# Substitutions in a minibinder against a PIN domain-containing protein

The binder covered a mainly helical surface of a PIN domain-containing protein, along with adjoining strand and loop residues. On this surface, arginines and acidic side chains surrounded a nonpolar patch containing tryptophan, leucine and alanine. The starting design, an 82-residue minibinder, met it with its second and third helices.

Target sequence: MKKRVGEHGQRPLRVFVLDCEALSLAVRGDRRMIAWLDLAARGEAEVVTSPMTLVEAYDGRTTEQRWDWVLSRLQVADIGKDEARQARRLLADAKSHGHKYAIDAVLAVIARQRKGQVTVFTSDVDDLEKLVPDTIVVKKV

Starting binder sequence: MSARERAREFYEENPEEREHAVDVHAHLYDLLGGDEEDAELMREPLEVVAGDDEEFREYVRSLSPEEIRAAAEAAREIREEQ

Co-folded model of the target and the binder:
């Protein structure tokens, strides 16, 4: 019999944060990425991305049905002035140029704001690792 | 005893605790198919589902890709019998 631990007795929260490539893979039906989204949809994790990542991931070859299917399985974080200020600070601390890394910095802010066990799915592990603490897992896709 | 029979026995030893894992494993098989290359893709998601169930986590870690596939087939059989 499973013993309840702590307040409310809930499983640890897991959050998957998707960058542009991870989102594009899901939209194109990449089997590995779809398996991670399916795991999350069954209650094992929350899935989050930024509005800028949605724009960046646009692919005119993908049907609206596929796109809508993926969007129904994820949350899009709100990005405002405070998030932009935090992203600028991350770029400054990493000595990175905003014109090249702005979207990654915004995604890193989103990852840093989430509670629980956070994993960032990205094709650019080195770039994202510079922007998040070691407690956030960065997984190559 | 075959890998499928061993997996079925493992899942049914603690059915309440493993009901979710059976559902996830069967669904991953439906989603990914039965090739050994695809079966290896199931490993990490299953380890996540195991959570702090060390017996299940160790079981999953011990499986070859062929055995992961066989266990997926067992999970599908259990699901379809329900």
């Amino acid at each position: 019999m499973k013993k309840r631990v702590g307040e409310h007795g809930q499983r640890p929260l897991r959050v998957f944060v998707l960058d542009c490539e991870a989102l594009s893979l899901a939209v194109r039906g990449d089997r590995r990425m779809i398996a991670w989204l399916d795991l999350a949809a069954r209650g094992e994790a929350e899935v989050v991305t930024s509005p800028m990542t949605l724009v960046e991931a646009y692919d005119g070859r993908t049907t609206e049905q596929r796109w809508d299917w993926v969007l129904s399985r994820l949350q899009v974080a709100d990005i405002g002035k405070d998030e932009a200020r935090q992203a600028r600070r991350l770029l400054a601390d990493a000595k990175s140029h905003g014109h090249k890394y702005a979207i990654d910095a915004v995604l890193a802010v989103i990852a840093r704001q989430r509670k629980g066990q956070v994993t960032v799915f990205t094709s650019d592990v080195d770039d994202l690792e510079k922007l998040v603490p070691d407690t956030i897992v960065v997984k190559k896709v | 005893m075959s890998a499928r029979e061993r997996a079925r026995e493992f899942y049914e030893e603690n059915p309440e605790e493993r009901e979710h894992a059976v559902d996830v494993h069967a669904h991953l098989y439906d989603l990914l198919g039965g090739d050994e290359e695809d079966a290896e893709l199931m490993r990490e998601p299953l380890e996540v589902v195991a959570g702090d169930d060390e017996e299940f986590r160790e079981y999953v870690r011990s499986l070859s890709p062929e055995e992961i596939r066989a266990a997926a087939e067992a999970a599908r059989e259990i699901r379809e019998e329900q």

All structures and binding outcomes described here were estimated by computation, and none was measured. Each mutant was made from, and compared with, the working design, meaning the best design up to that point.

## 1. H20F and A71Y

With H20F and A71Y, the binder's predicted engagement with the target faded. Binder H20, in helix 2, had rested against target E44 and hydrogen-bonded to it, whereas A71, in helix 5, had no consistent target contact. The mutant could not be placed reliably. Phenylalanine cannot supply that hydrogen bond, a plausible cause, although A71Y may have contributed.

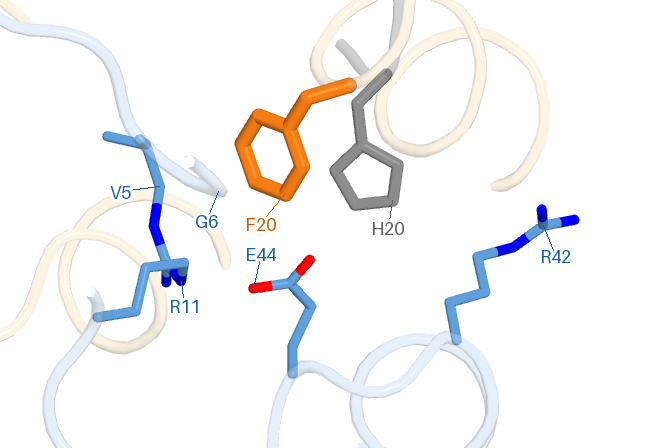
H20F near target R11, R42 and E44, with the old side chain in gray, the new one in orange and target residues in blue. In every panel, a dashed line is a polar contact in that particular model; a bond that most other predictions lack is treated as absent in the text.

## 2. H20A and P65E

For H20A with P65E, the computed verdict on binding was unfavorable. Alanine removed the ring that bonded to target E44, while binder P65, in helix 5, had made no steady contact. No dependable complex emerged. Both replacements of H20 were consistent with a need for a polar partner for target E44, but neither was tested alone.

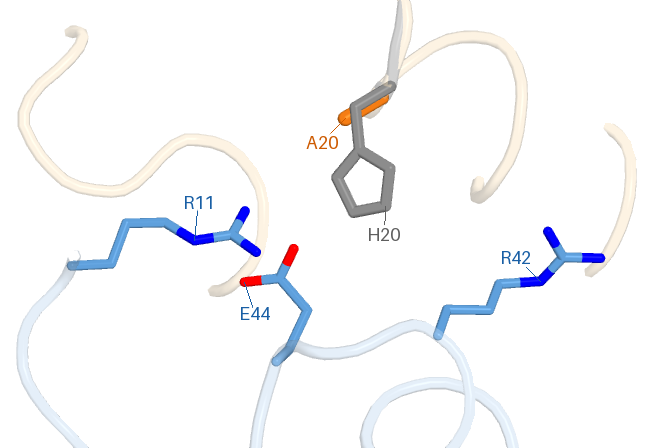
H20A, laid onto the earlier design's pose, near target R11, R42 and E44.

## 3. H27Y and D38Q

Predicted affinity for the H27Y/D38Q mutant went down. Binder H27, in helix 2, had lain against target D38 and R42 and hydrogen-bonded to both. Binder D38, in helix 3, had formed a salt bridge with target R31. The mutant's binding mode was uncertain. Tyrosine may have been too long for the histidine's bonds, and glutamine lacks the charge for a salt bridge, so either could have been responsible.

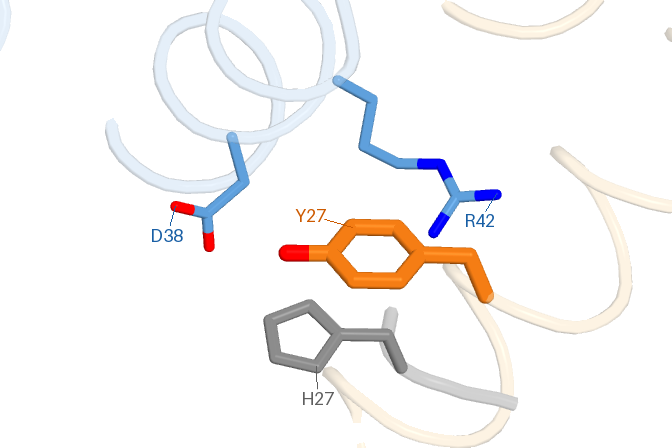
H27Y beside target D38 and R42.

## 4. V24Y

The V24Y form of the binder was predicted to grip the target about as tightly as before. In helix 2, valine had only grazed target L39 and R42, whereas tyrosine settled against both. However, binder H27 lost its hydrogen bond to target R42, which may have offset the added packing. The starting sequence remained the working design.

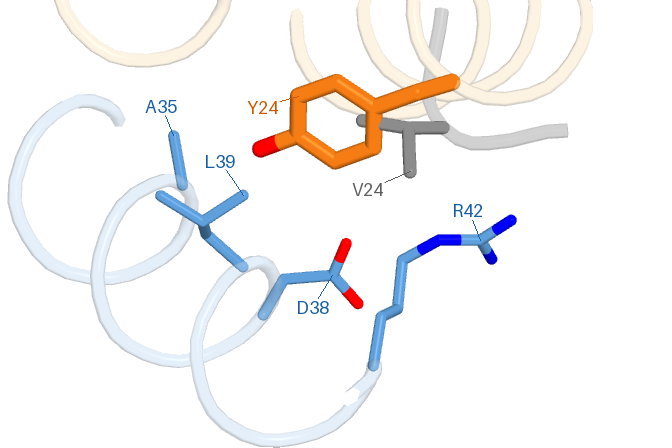
V24Y among target A35, D38, L39 and R42.

## 5. V48I

Modelled engagement with the target weakened in the V48I mutant. Binder V48, in helix 3, had nestled against target R14, W36 and L39. Isoleucine adds just one methylene group and is similarly nonpolar, yet the mutant had no well-defined position on the target. The contacts did not explain the loss.

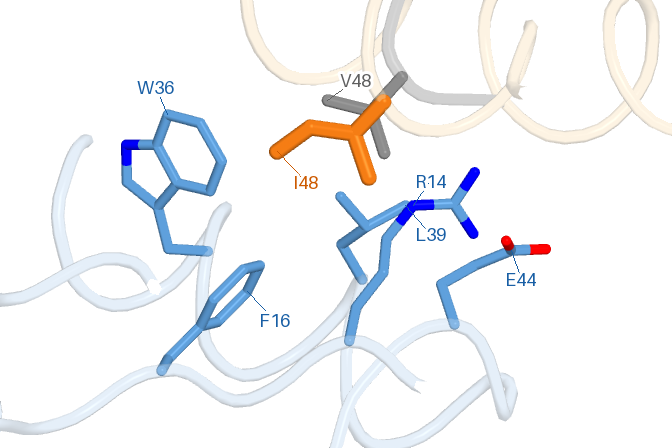
V48I near target R14, F16, W36, L39 and E44.

## 6. L32F and V48T

For L32F with V48T, the predicted binding verdict was neutral. Binder L32, in helix 2, had touched target A35 and made a backbone hydrogen bond to target R31; phenylalanine kept only the A35 contact. Threonine at binder position 48, close to valine in size but more polar, stayed against target R14 and W36, lost L39 and gained a backbone hydrogen bond to R14. Gains and losses may have balanced, and neither substitution was kept.

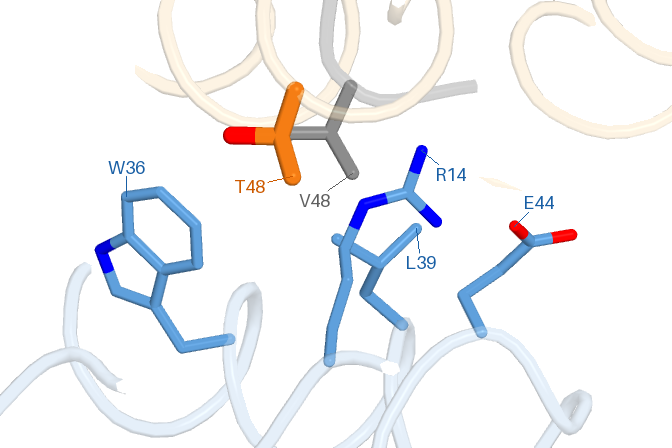
V48T near target R14, W36, L39 and E44.

## 7. L31W

Predicted affinity fell with L31W. Binder L31, in helix 2, had leaned on target I34 and D38, and the tryptophan mutant gave no trustworthy arrangement of the two chains. The large, rigid indole may not have fitted where leucine met the target helix.

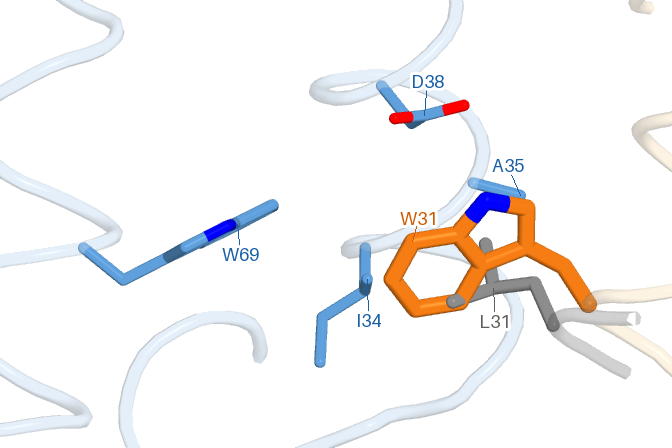
L31W near target I34, A35, D38 and W69.

## 8. E44H

The E44H form was expected to hold the target less tightly. Binder E44, in helix 3, had formed salt bridges with target R32 and K139 while lying against target W36. With histidine, the complex could not be modelled with confidence. Removing a negative charge from between these basic side chains was a likely reason.

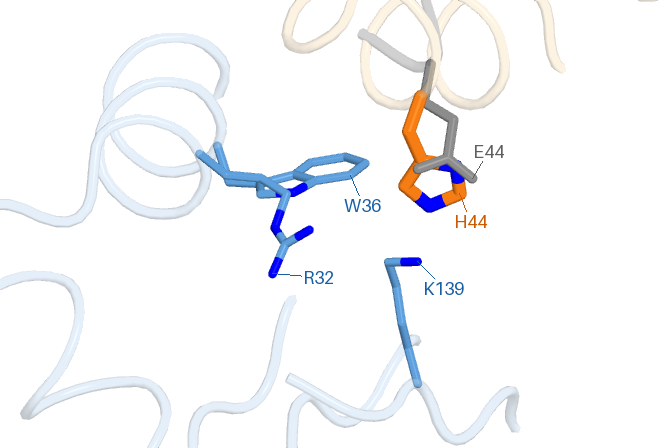
E44H near target R32, W36 and K139.

## 9. G33W

The G33W mutant's computed engagement with the target declined. Binder G33, in the loop between helices 2 and 3, had only brushed target R31, and the mutant's placement was unclear. Glycine permits backbone angles that other residues disfavor, so tryptophan may have distorted the loop or crowded the arginine.

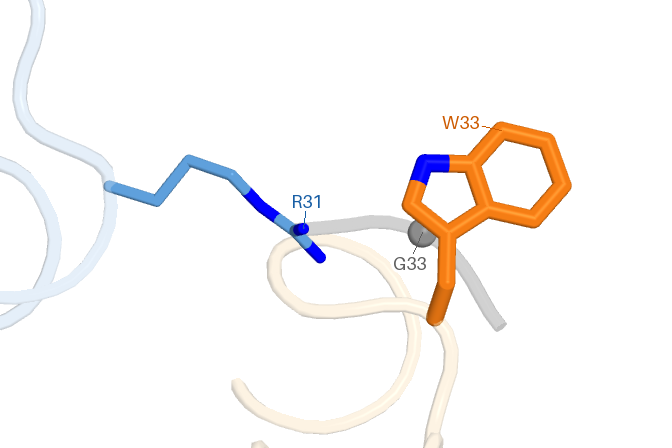
G33W beside target R31.

## 10. D23E and V48I

For D23E with V48I, the modelled verdict went against binding. Binder D23, in helix 2, had formed a salt bridge with target R42, and V48 had contacted target R14, W36 and L39. No reliable complex was obtained. Glutamate preserves the charge on a longer side chain, but its effect could not be judged because V48I was already unfavorable alone.

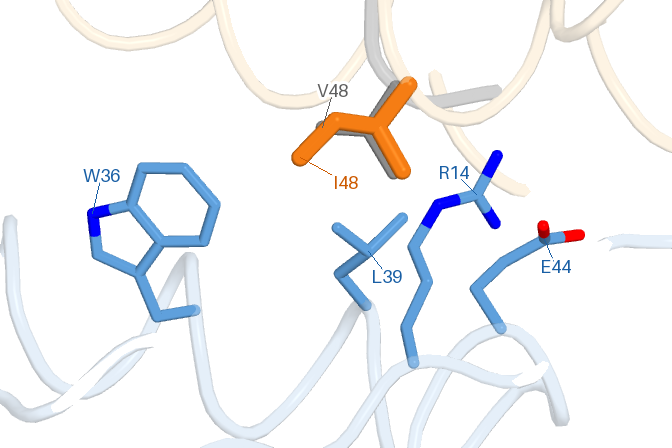
V48I near target R14, W36, L39 and E44.

## 11. L32M

Predicted affinity for the L32M mutant dropped. The contacts of binder L32 with target R31 and A35 gave way to an uncertain binding mode. Methionine's flexibility may have been a cost, but since phenylalanine had been tolerated here alongside V48T, leucine itself did not appear essential.

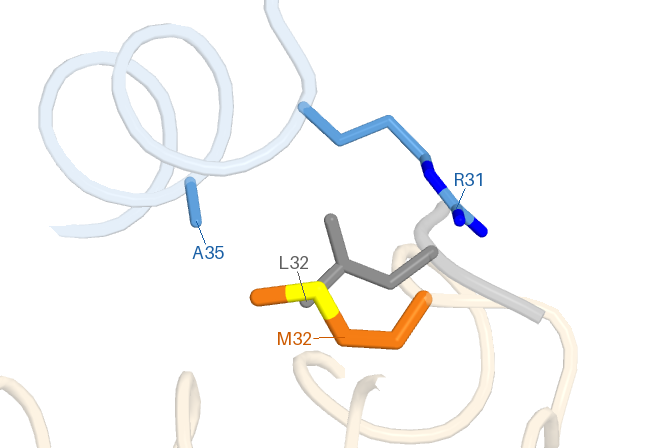
L32M near target R31 and A35.

## 12. L41P

The L41P form was predicted to grip the target more loosely. Binder L41 had rested against target R32, and the mutant could not be positioned with confidence. Proline has a short reach and no backbone amide hydrogen, so it probably disturbed helix 3 as well as giving up that contact.

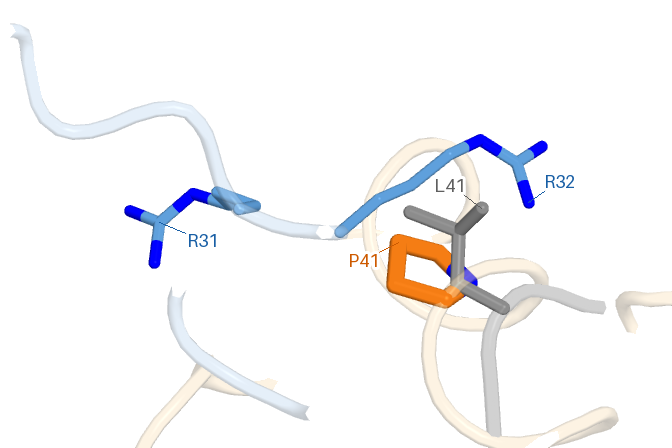
L41P near target R31 and R32.

## 13. V48F

With V48F, predicted engagement with the target intensified greatly. Phenylalanine retained valine's contacts with target R14, W36 and L39, extended to target F16 and added a backbone hydrogen bond to R14. Neighboring binder V49 also came against target L39. The flat ring apparently reached into this aromatic patch in a way that valine, isoleucine and threonine could not. This mutant became the working design.

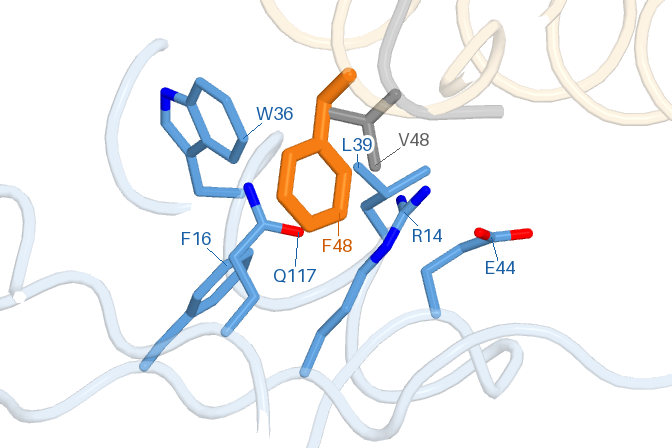
V48F among target R14, F16, W36, L39, E44 and Q117.

## 14. V24Y and L41F

For V24Y with L41F, the computed binding verdict was strongly favorable. Binder V24 had made only glancing contact with target L39 and E44; tyrosine lay against target L39 and R42 and hydrogen-bonded to the backbone of target A35. Binder L41 had touched target R31 and R32, whereas phenylalanine met target R32, A35 and W36.

The binder also shifted on the surface. Its H20 gained contact with target R42, and its L31 exchanged target D38 for R31. Binder L32 moved against target R32, losing A35 and the backbone bond to R31.

Both rings plausibly covered more of the nonpolar patch. V24Y had been neutral alone, but that was before F48 was present, so the gain could not be assigned to either substitution. Both joined F48 in the working design.

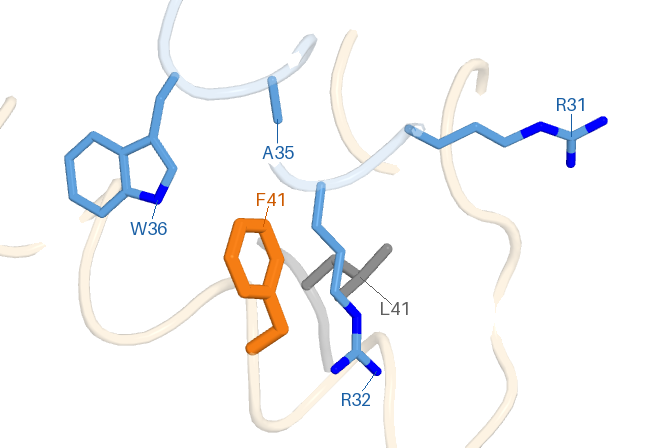
L41F against target R31, R32, A35 and W36.

## 15. L28E and E37K

Predicted affinity for the L28E/E37K mutant went down sharply. Binder L28, in helix 2, had lightly touched target A35, and binder E37, in helix 3, had made a backbone hydrogen bond to target R32. The mutant had no convincing placement. Glutamate may have been poorly suited to a site near the target's nonpolar A35 and acidic D38, and lysine may have been repelled by target R31 and R32. Their effects were not separated.

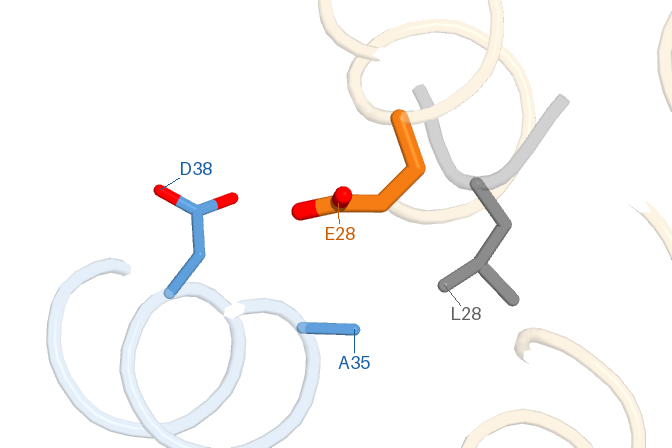
L28E near target A35 and D38.

## 16. L28V

The L28V form was modelled as holding the target less tightly. Valine made firmer contact with target A35 than leucine had, so the contacts did not account for the decline. Valine's lower helix propensity, or poorer packing within the binder, may have mattered.

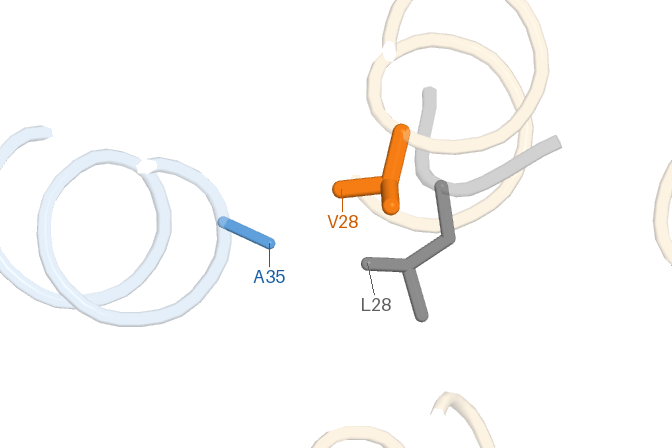
L28V beside target A35.

## 17. L32E and F41I

With L32E and F41I, expected engagement with the target faded markedly. Binder L32 had lain against target R31 and R32; glutamate instead formed a salt bridge with R31, as did binder E37 and D38. Isoleucine at binder position 41 touched target R31 and R32 but lost phenylalanine's contacts with A35 and W36.

Elsewhere, binder Y24 lost its hydrogen bond to target A35, H27 no longer lay against target D38, and H20 traded target R42 for R11. The new salt bridges apparently could not make up for the lost packing, although neither substitution was isolated.

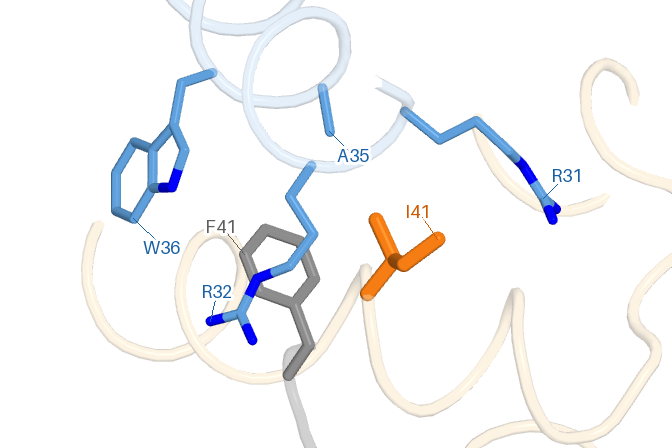
F41I near target R31, R32, A35 and W36.

## The final design and what the target favored

The best design was mutant 14, which carried V24Y, L41F and V48F. Its interface was modelled with confidence, and it was predicted to bind far better than the starting design.

Final binder sequence: MSARERAREFYEENPEEREHAVDYHAHLYDLLGGDEEDAEFMREPLEFVAGDDEEFREYVRSLSPEEIRAAAEAAREIREEQ

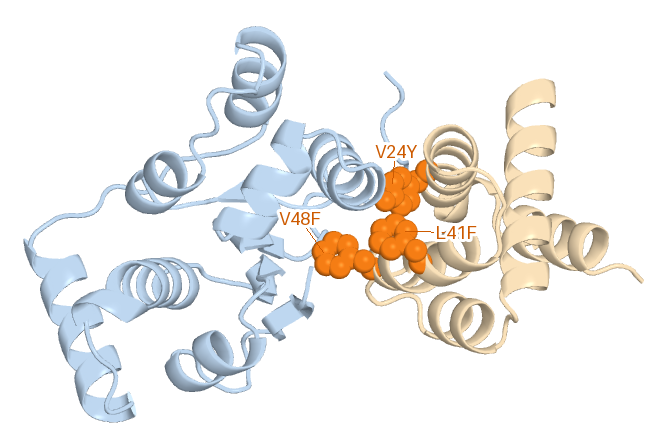
The final complex, with the target in pale blue, the binder in pale orange and the side chains that differ from the start as orange spheres.

The predictions favored aromatic side chains over the target's nonpolar patch. The clearest case was phenylalanine at binder position 48, against target R14, F16, W36, L39, E44 and A45. Phenylalanine at 41 and tyrosine at 24 were favored as a pair, with the former covering target R32, A35 and W36 and the latter lying against L39 and R42 while bonding to the backbone of A35. Leucines at binder positions 31 and 32 covered the target's R31 to A35 stretch.

Around this center, the favored design kept complementary polar groups. Binder H20 and H27 hydrogen-bonded to target E44 and D38, respectively, and binder D23, D38 and E44 formed salt bridges with target R42, R32 and K139, respectively. Of these binder positions, only 44 was tested alone.

The predictions argued against indiscriminate bulk, as with tryptophan at binder position 31 or 33, and against proline at 41 or loss of the acid at 44. Even the conservative L28V, L32M and V48I were disfavored. So were mutants that put charge at binder position 28 or 32, although each carried a second substitution.